Nanobody mutants against acylphosphatase-2

A serine in a loop near the C-terminus of acylphosphatase-2 marks this site, offering its backbone to the starting nanobody for hydrogen bonding. All structures and binding effects described here come from computation, and none is measured.

Target sequence: MSTAGPLKSVDYEVFGRVQGRGPPYTEGEAKKIGVVGWVKNTSKGTVTGQVQGPEDKVNSMKSWLSKVGSPSSRIDRTNFSNEKTISKLEYSNFSIRY

Starting nanobody: EVQLVESGGGLVQPGGSLTLSCAASGFTISTALLAWYRQAPGKKRELVAGVTSFGYTLYMDSVKGRFTISRDNAKNSVYLQMNSLRAEDTAVYYCAAVKDGYGYDPTEYWGQGTLVTVSS

Predicted structure:
Amino acid sequence: MSTAGPLKSVDYEVFGRVQGRGPPYTEGEAKKIGVVGWVKNTSKGTVTGQVQGPEDKVNSMKSWLSKVGSPSSRIDRTNFSNEKTISKLEYSNFSIRY
Amino acid sequence: EVQLVESGGGLVQPGGSLTLSCAASGFTISTALLAWYRQAPGKKRELVAGVTSFGYTLYMDSVKGRFTISRDNAKNSVYLQMNSLRAEDTAVYYCAAVKDGYGYDPTEYWGQGTLVTVSS
């Protein structure tokens, strides 16, 4: 059972050898952590999306997106942007976009 | 027509229990985020408890261990069991659902609110 402290929203973009199998693993980890949002591959070869949830859960997801990633990925860097406190969660799920 | 219909609010003594119910019609809750929010006089509306479409539950710190959110997809309903109530829990409680934010503007549905007063 998790705590619903301050809710946060953050956008992300992951650079490196991350395309292909990345979005399904990102979806799985997000659901395990308990955050909502989305993930997609971009045409320039990055993985991008948005994460929303309690601050501690968003911080856990940010750590995964920076340091761990999918089993076969190589993460060169991860950019986070538009990080802000929100008053409500805007997604019902964590979904792969195409 | 989509509706969220709340029931179960009322006056209760400190330490007491209350069950809030919210019946949805016009849409199926199984893919929605369901939540209870509350707004006390002079305060901003705040999330009390939520459950995602994949079953993850969230609670604000002050209610953890005392309140339980649950969904019953077969009855298209969401509940908030409130135990060990305190004066600080006095508020209008709102049932809310969020649907289909992926690729489109999210659709939000809100109940009318039900007053819970915790008073000796």
């Amino acid at each position: 059972m998790s705590t619903a402290g301050p809710l946060k929203s953050v956008d992300y973009e992951v650079f490196g050898r991350v395309q292909g199998r990345g979005p399904p693993y990102t979806e799985g980890e997000a659901k395990k952590i308990g955050v909502v949002g989305w993930v997609k591959n971009t045409s320039k070869g990055t993985v991008t999306g948005q994460v929303q949830g309690p601050e501690d859960k968003v911080n856990s997801m940010k750590s995964w997106l920076s340091k761990v990633g999918s089993p076969s990925s190589r993460i060169d860097r991860t950019n986070f942007s538009n990080e802000k406190t929100i008053s409500k969660l805007e997604y019902s799920n964590f979904s792969i976009r195409y | 027509e989509v509706q969220l219909v709340e029931s179960g609010g009322g006056l209760v003594q400190p330490g007491g229990s209350l069950t809030l119910s919210c019946a949805a019609s016009g849409f199926t809750i199984s893919t929605a985020l369901l939540a209870w929010y509350r707004q006390a006089p002079g305060k901003k509306r705040e999330l009390v408890a939520g459950v995602t479409s994949f079953g993850y539950t969230l609670y604000m710190d002050s209610v953890k261990g005392r309140f339980t959110i649950s969904r019953d997809n077969a009855k298209n309903s969401v509940y908030l069991q409130m135990n060990s109530l305190r004066a600080e829990d006095t508020a209008v409680y709102y049932c809310a659902a969020v649907k289909d934010g992926y690729g489109y503007d999210p659709t939000e549905y809100w109940g009318q609110g039900t007053l819970v007063t915790v008073s000796s």

Numbering runs sequentially along each chain and follows no antibody scheme. The serine is target Ser92, met by binder Thr31, Leu33 and Ser53. Nearby, target Lys88 lies against binder Tyr37 and forms a salt bridge with binder Glu108. Each mutant is compared with the baseline, the best design so far, which at first is the starting nanobody.

Ser53 to Tyr, in CDR2, scores far below the baseline. The serine rests against target Ser92 and hydrogen bonds to its backbone through both main chain and side chain. With tyrosine, the nanobody cannot be placed reliably. A large ring probably does not fit where the two backbones come so close.

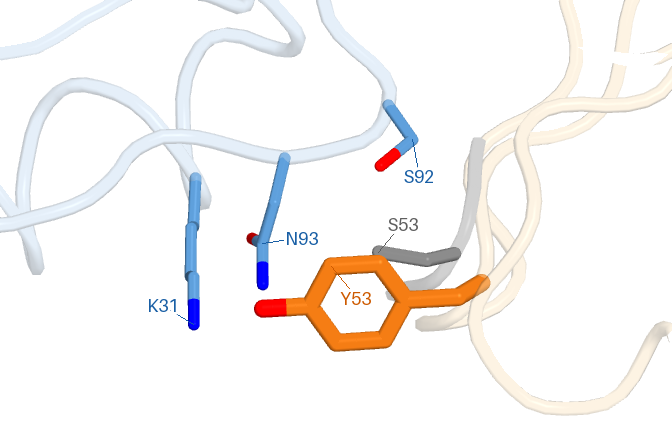
Ser53 to Tyr laid onto the earlier pose, with the old side chain gray, the new one orange, and target Lys31, Ser92 and Asn93 blue. These views use one predicted model apiece and draw its polar contacts as dashes; the text counts only contacts that most of the models share.

Gly101 to Leu, in CDR3, has a strongly negative predicted effect. The glycine has no lasting contact with the target, and the mutant has no dependable binding mode, so contacts do not explain the drop. The loop may need glycine's small size or backbone freedom.

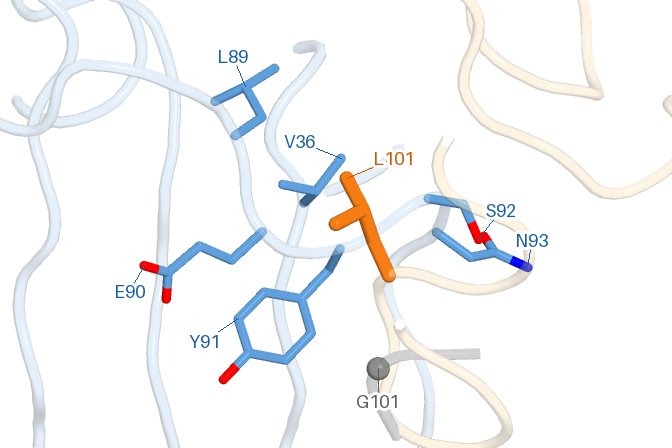
Gly101 to Leu on the earlier pose, with target Val36 and Leu89 through Asn93.

With Tyr56 to Ser, in CDR2, the modelled interaction gets weaker. The tyrosine lies against target Ser2, Ile33 and Gly34, hydrogen bonding to the Ile33 backbone and to target Lys57. Serine keeps a hydroxyl but presumably lacks the reach and surface of the ring, and the mutant's placement is uncertain.

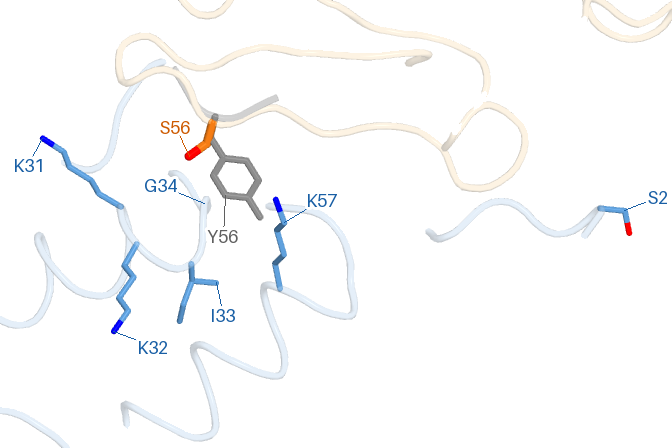
Tyr56 to Ser, with target Ser2, Lys31 through Gly34, and Lys57.

Gly101 to Tyr scores far below the baseline. As with leucine, a residue without steady contacts is replaced and no convincing complex results. An aliphatic and an aromatic side chain fare alike, which suggests that the trouble is added bulk or the loss of glycine's flexibility.

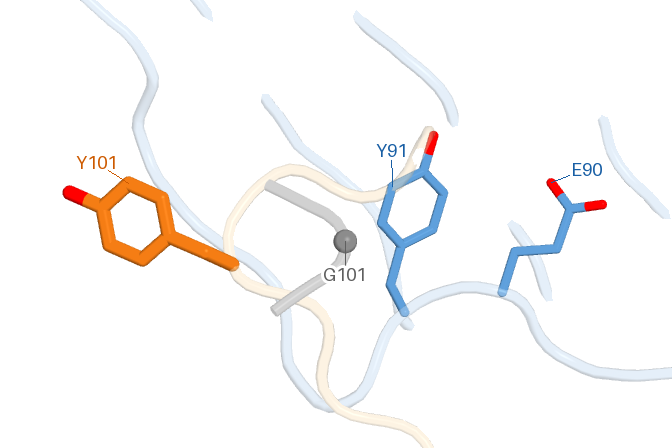
Gly101 to Tyr on the earlier pose, with target Glu90 and Tyr91.

For Leu58 to Asn, in CDR2, the predicted effect is large and negative. The leucine sits against target Pro54, while the mutant settles into no clear position. Asparagine is similar in size but polar, so this spot seems to call for a nonpolar surface.

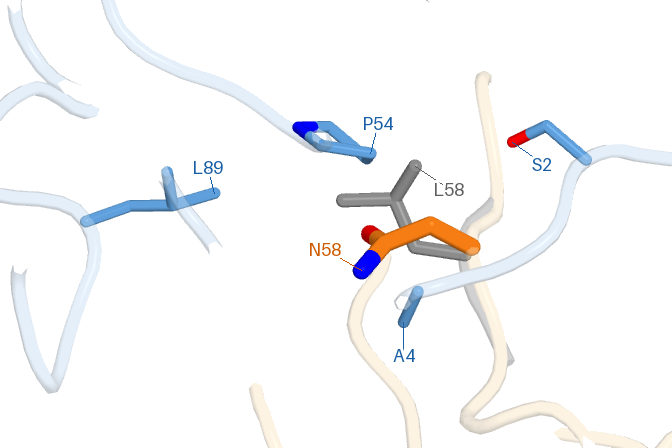
Leu58 to Asn on the earlier pose, with target Ser2, Ala4, Pro54 and Leu89.

Ala32 to Tyr, in CDR1, scores far above the baseline and is carried forward. Old and new side chains both only graze target Ser92, but the nanobody shifts on the target. Binder Tyr37 gains a hydrogen bond to the backbone of target Leu89, binder Leu47 meets that same leucine, and binder Thr52 settles against target Asn93. In exchange, binder Ser53 and Phe54 lose their packing against target Ser92 and Lys31, respectively, and binder Tyr56 gives up its bond to target Ile33. The benefit appears indirect, perhaps because the ring reshapes the binder's loops and favors a better seating.

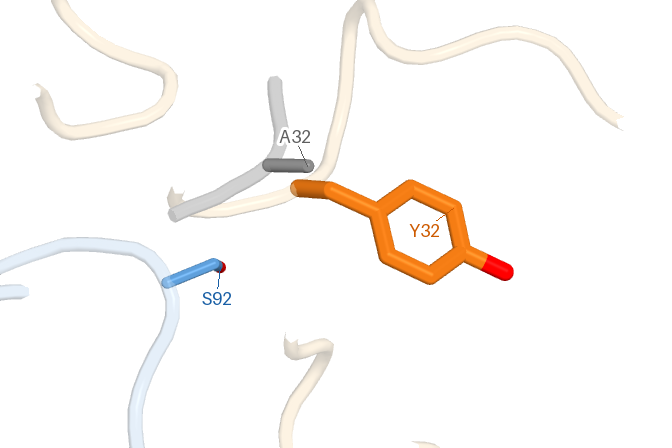
Ala32 to Tyr, with target Ser92.

Tyr56 to Asp weakens the modelled interaction relative to this new baseline. In the shifted pose, the tyrosine lies along target Lys31 and Gly34 and hydrogen bonds to the backbones of target Val35 and Phe94. Aspartate retains only the Lys31 contact, probably being too short to reach the rest.

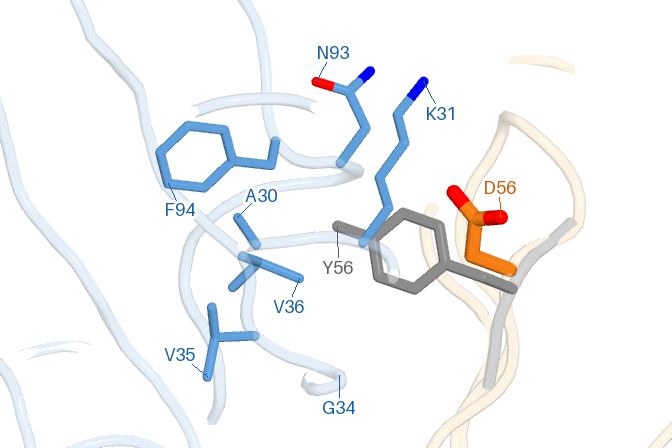
Tyr56 to Asp, with target residues including Lys31, Gly34, Val35 and Phe94.

Tyr56 to Leu scores far below the baseline. Leucine still covers target Lys31 and Gly34, but has no hydroxyl for the backbone bonds. Elsewhere, binder Phe54 regains target Lys31, while binder Leu47 leaves target Leu89 and binder Ser53 loses its side-chain bond to target Ser92. Nonpolar packing alone seems insufficient at position 56.

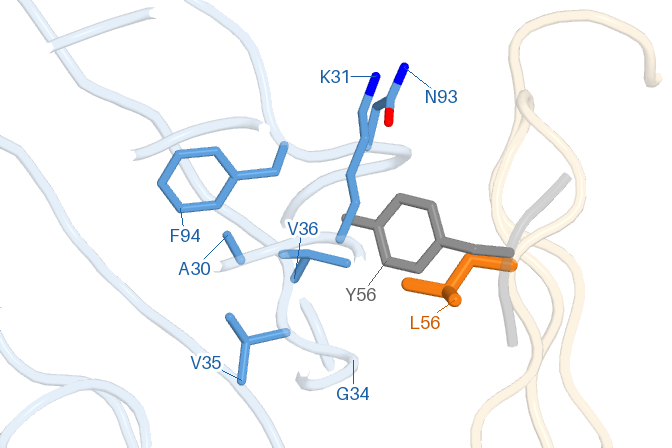
Tyr56 to Leu, with target residues including Lys31, Gly34, Val35 and Phe94.

The predicted effect of Asp100 to Met, in CDR3, is strongly negative. The aspartate rests against target Tyr91 and forms a salt bridge with target Arg97, whereas the mutant yields no trustworthy pose. Methionine removes the charge, lowers polarity and adds length, and this mutant alone cannot separate those causes.

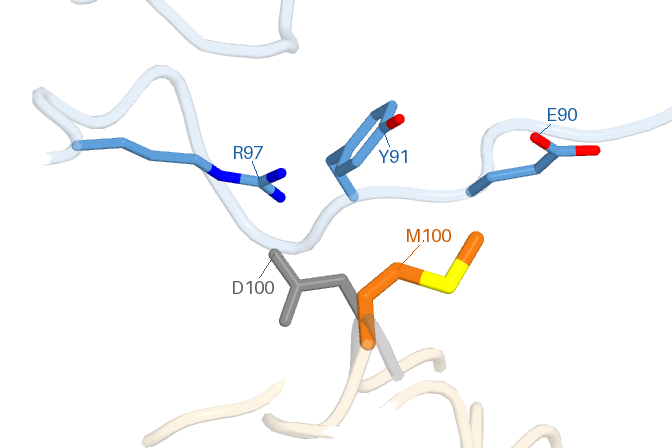
Asp100 to Met on the earlier pose, with target Glu90, Tyr91 and Arg97.

Tyr56 to Glu scores below the baseline. Like aspartate, glutamate touches target Lys31 but misses Gly34 and the backbones of Val35 and Phe94. A longer acid beside the lysine apparently cannot replace a rigid ring tipped with a hydrogen bond donor.

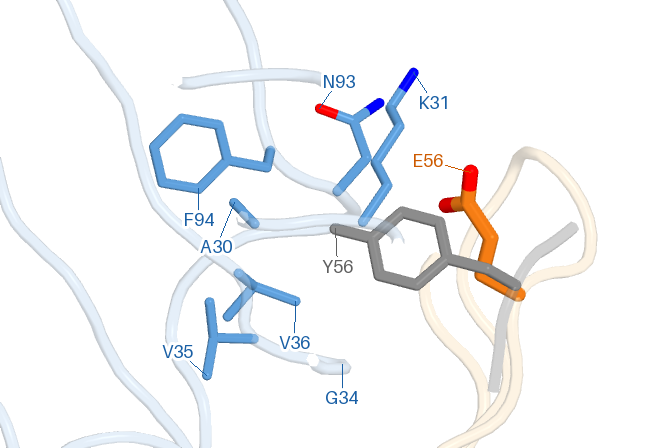
Tyr56 to Glu, with target residues including Lys31, Gly34, Val35 and Phe94.

Tyr59 to Ile, in CDR2, leaves the modelled interaction about unchanged, and the baseline keeps its tyrosine. That residue only brushes target Pro54, and isoleucine makes no persistent contact, although binder Phe54 picks up target Lys31. In this pose, position 59 looks peripheral.

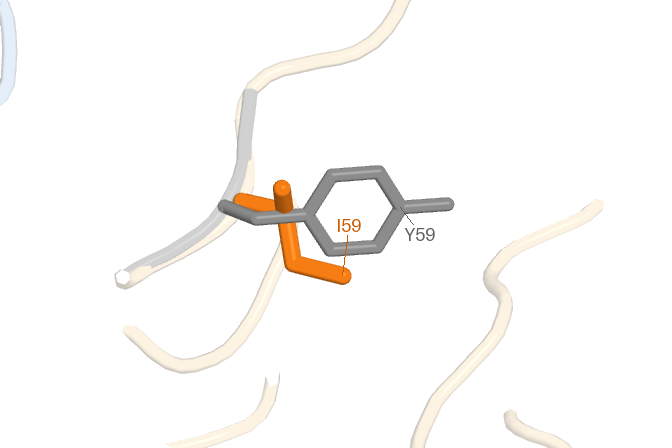
Tyr59 to Ile, with no target residue close enough to be drawn.

Tyr102 to Gln, in CDR3, has a negative predicted effect. A glancing contact with target Arg97 disappears, and binder Leu47 loses target Leu89 while binder Phe54 gains target Lys31. With so little direct contact, the ring may matter mainly by supporting the loop or the nanobody's orientation.

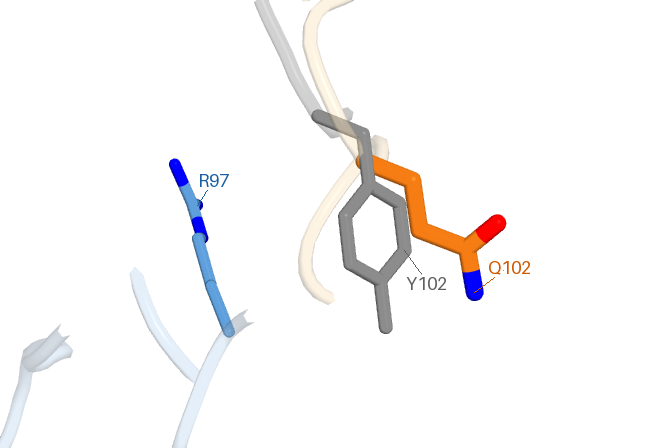
Tyr102 to Gln, with target Arg97.

With Ser53 to His, the modelled interaction gets much weaker. In this baseline, the serine hydrogen bonds to the backbone of target Ser92 and to target Asn93. Histidine bonds to Asn93 and lies against it, but the links to Ser92 are gone. Binder Tyr56 also slips off target Gly34, while binder Phe54 gains target Lys31. As with tyrosine here, a ring probably holds the backbones apart.

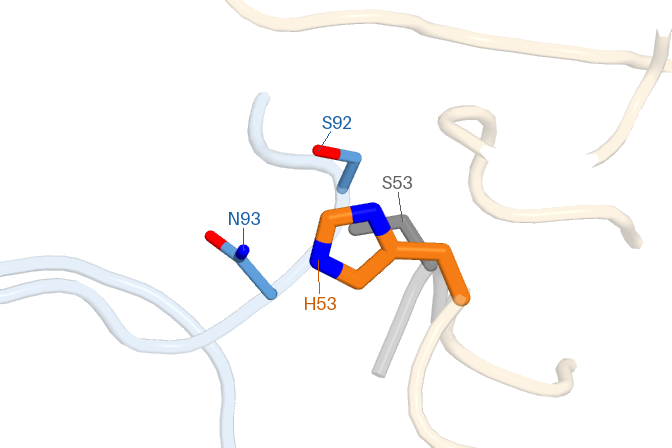
Ser53 to His, with target Ser92 and Asn93.

Phe54 to Gly, in CDR2, scores above the baseline and joins Tyr32 in the design carried forward. The phenylalanine leans on target Asn93, which glycine hardly reaches, so direct contacts do not account for the gain. Removing the ring may relieve crowding or let the loop turn more comfortably between binder Ser53 and Tyr56.

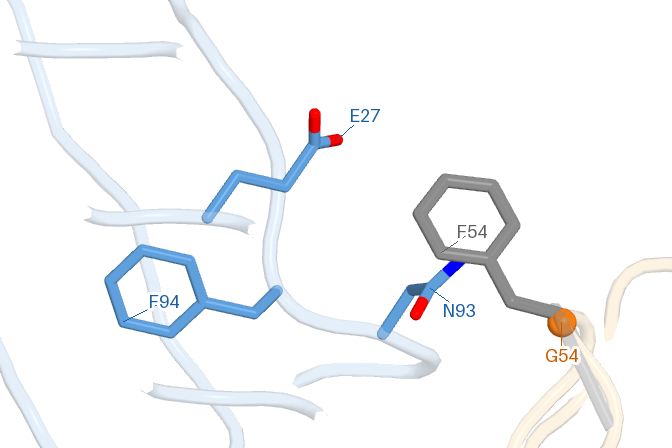
Phe54 to Gly, with target Glu27, Asn93 and Phe94.

Asp100 to Ser has an essentially neutral predicted effect and is not kept. In the Gly54 baseline, the aspartate no longer pairs with target Arg97. It sits against target Tyr91 and hydrogen bonds to the backbone and side chain of target Ser92, all of which serine reproduces. Set beside the methionine result, this suggests that a short polar group matters more than charge, though the two mutants have different baselines.

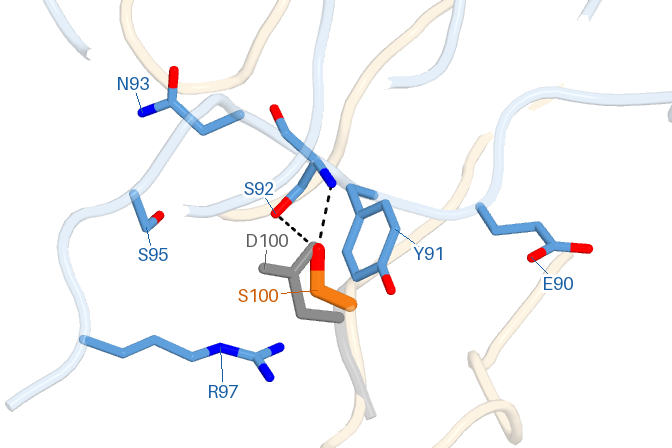
Asp100 to Ser, with target residues including Tyr91, Ser92 and Arg97.

Tyr59 to Phe scores about level with the baseline, which stays as it is. Both rings skim target Pro54, and phenylalanine also comes just within reach of target Lys57. The hydroxyl appears dispensable, in keeping with the tolerance for isoleucine.

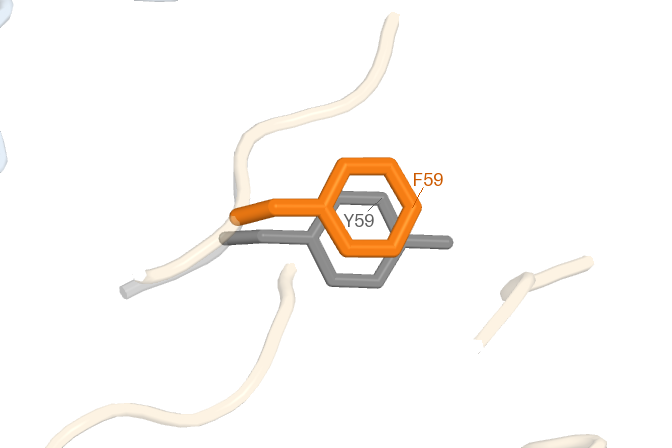
Tyr59 to Phe, with no target residue near enough to be drawn.

Ser53 to Asn makes no clear difference to the modelled interaction, so serine stays. Asparagine preserves the main-chain hydrogen bond with target Ser92, and it bonds to and nestles against both Ser92 and Asn93. A compact polar side chain seems acceptable as long as the backbones can still pair.

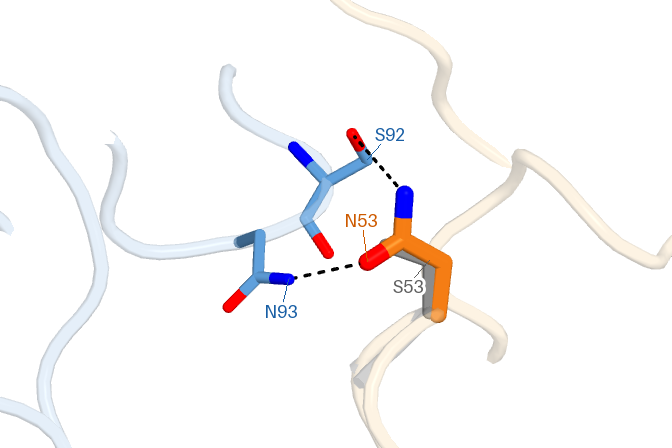
Ser53 to Asn, with target Ser92 and Asn93.

For Gly54 to Thr, the predicted effect is about neutral, and glycine remains. Threonine keeps the faint contact with target Asn93 and adds an equally light one with target Lys31. Since a branched residue does about as well as glycine, the earlier gain more likely comes from removing the phenyl ring than from extra flexibility.

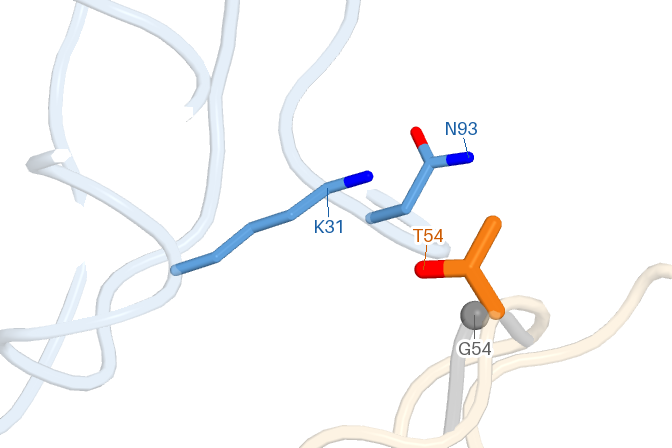
Gly54 to Thr, with target Lys31 and Asn93.

Leu58 to Tyr scores far below the baseline. The leucine now fits against target Gly34 and Val36, and with tyrosine no reliable complex emerges. The ring may be too large for this nonpolar patch. Together with the asparagine result in the earlier pose, this points to a need for both moderate size and hydrophobicity.

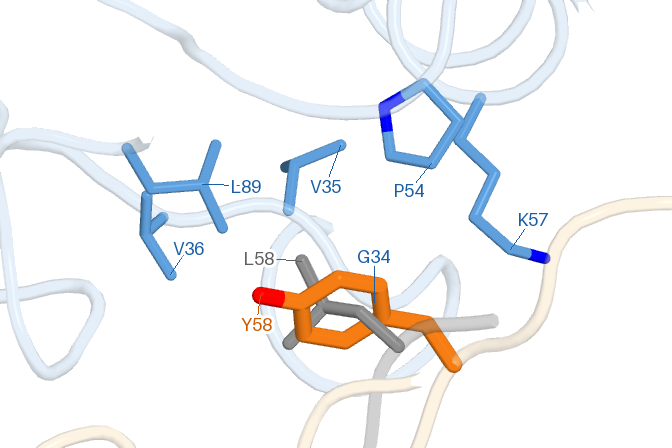
Leu58 to Tyr, with target residues including Gly34, Val36 and Pro54.

The best design overall combines Ala32 to Tyr with Phe54 to Gly. It scores far above the starting nanobody, and its interface is predicted with moderate confidence.

Final nanobody: EVQLVESGGGLVQPGGSLTLSCAASGFTISTYLLAWYRQAPGKKRELVAGVTSGGYTLYMDSVKGRFTISRDNAKNSVYLQMNSLRAEDTAVYYCAAVKDGYGYDPTEYWGQGTLVTVSS

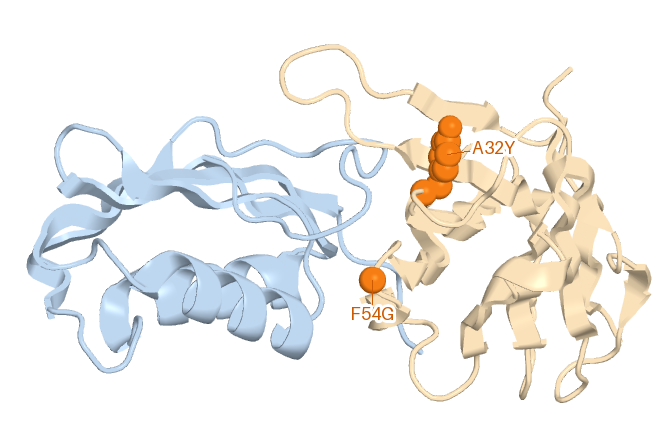
The whole final complex, with the target pale blue, the binder pale orange, and the side chains that differ from the start as orange spheres.

The predictions favor a binder that follows the target loop from Lys88 to Phe94 and also covers the patch around target Gly34 and Val36. Target Ser92 is best met by compact polar residues: Ser or Asn at binder position 53, where the backbones pair, and Asp or Ser at 100. Binder position 56 favors tyrosine, which combines packing with hydrogen bonds to the target backbone, and 58 favors leucine. Binder Leu33, Tyr37, Leu47, Val98, Glu108 and Trp110 surround target Lys88 through Glu90 with nonpolar surface and a salt bridge, though no mutant tests them.

At the edge of the interface, the predictions favor binder Tyr32, Gly101 and Tyr102, along with a small residue such as Gly or Thr at 54, while 59 accepts Tyr, Phe or Ile. They argue against rings at 53, phenylalanine at 54, serine, leucine or acids at 56, polar or oversized residues at 58, methionine at 100 and bulk at 101.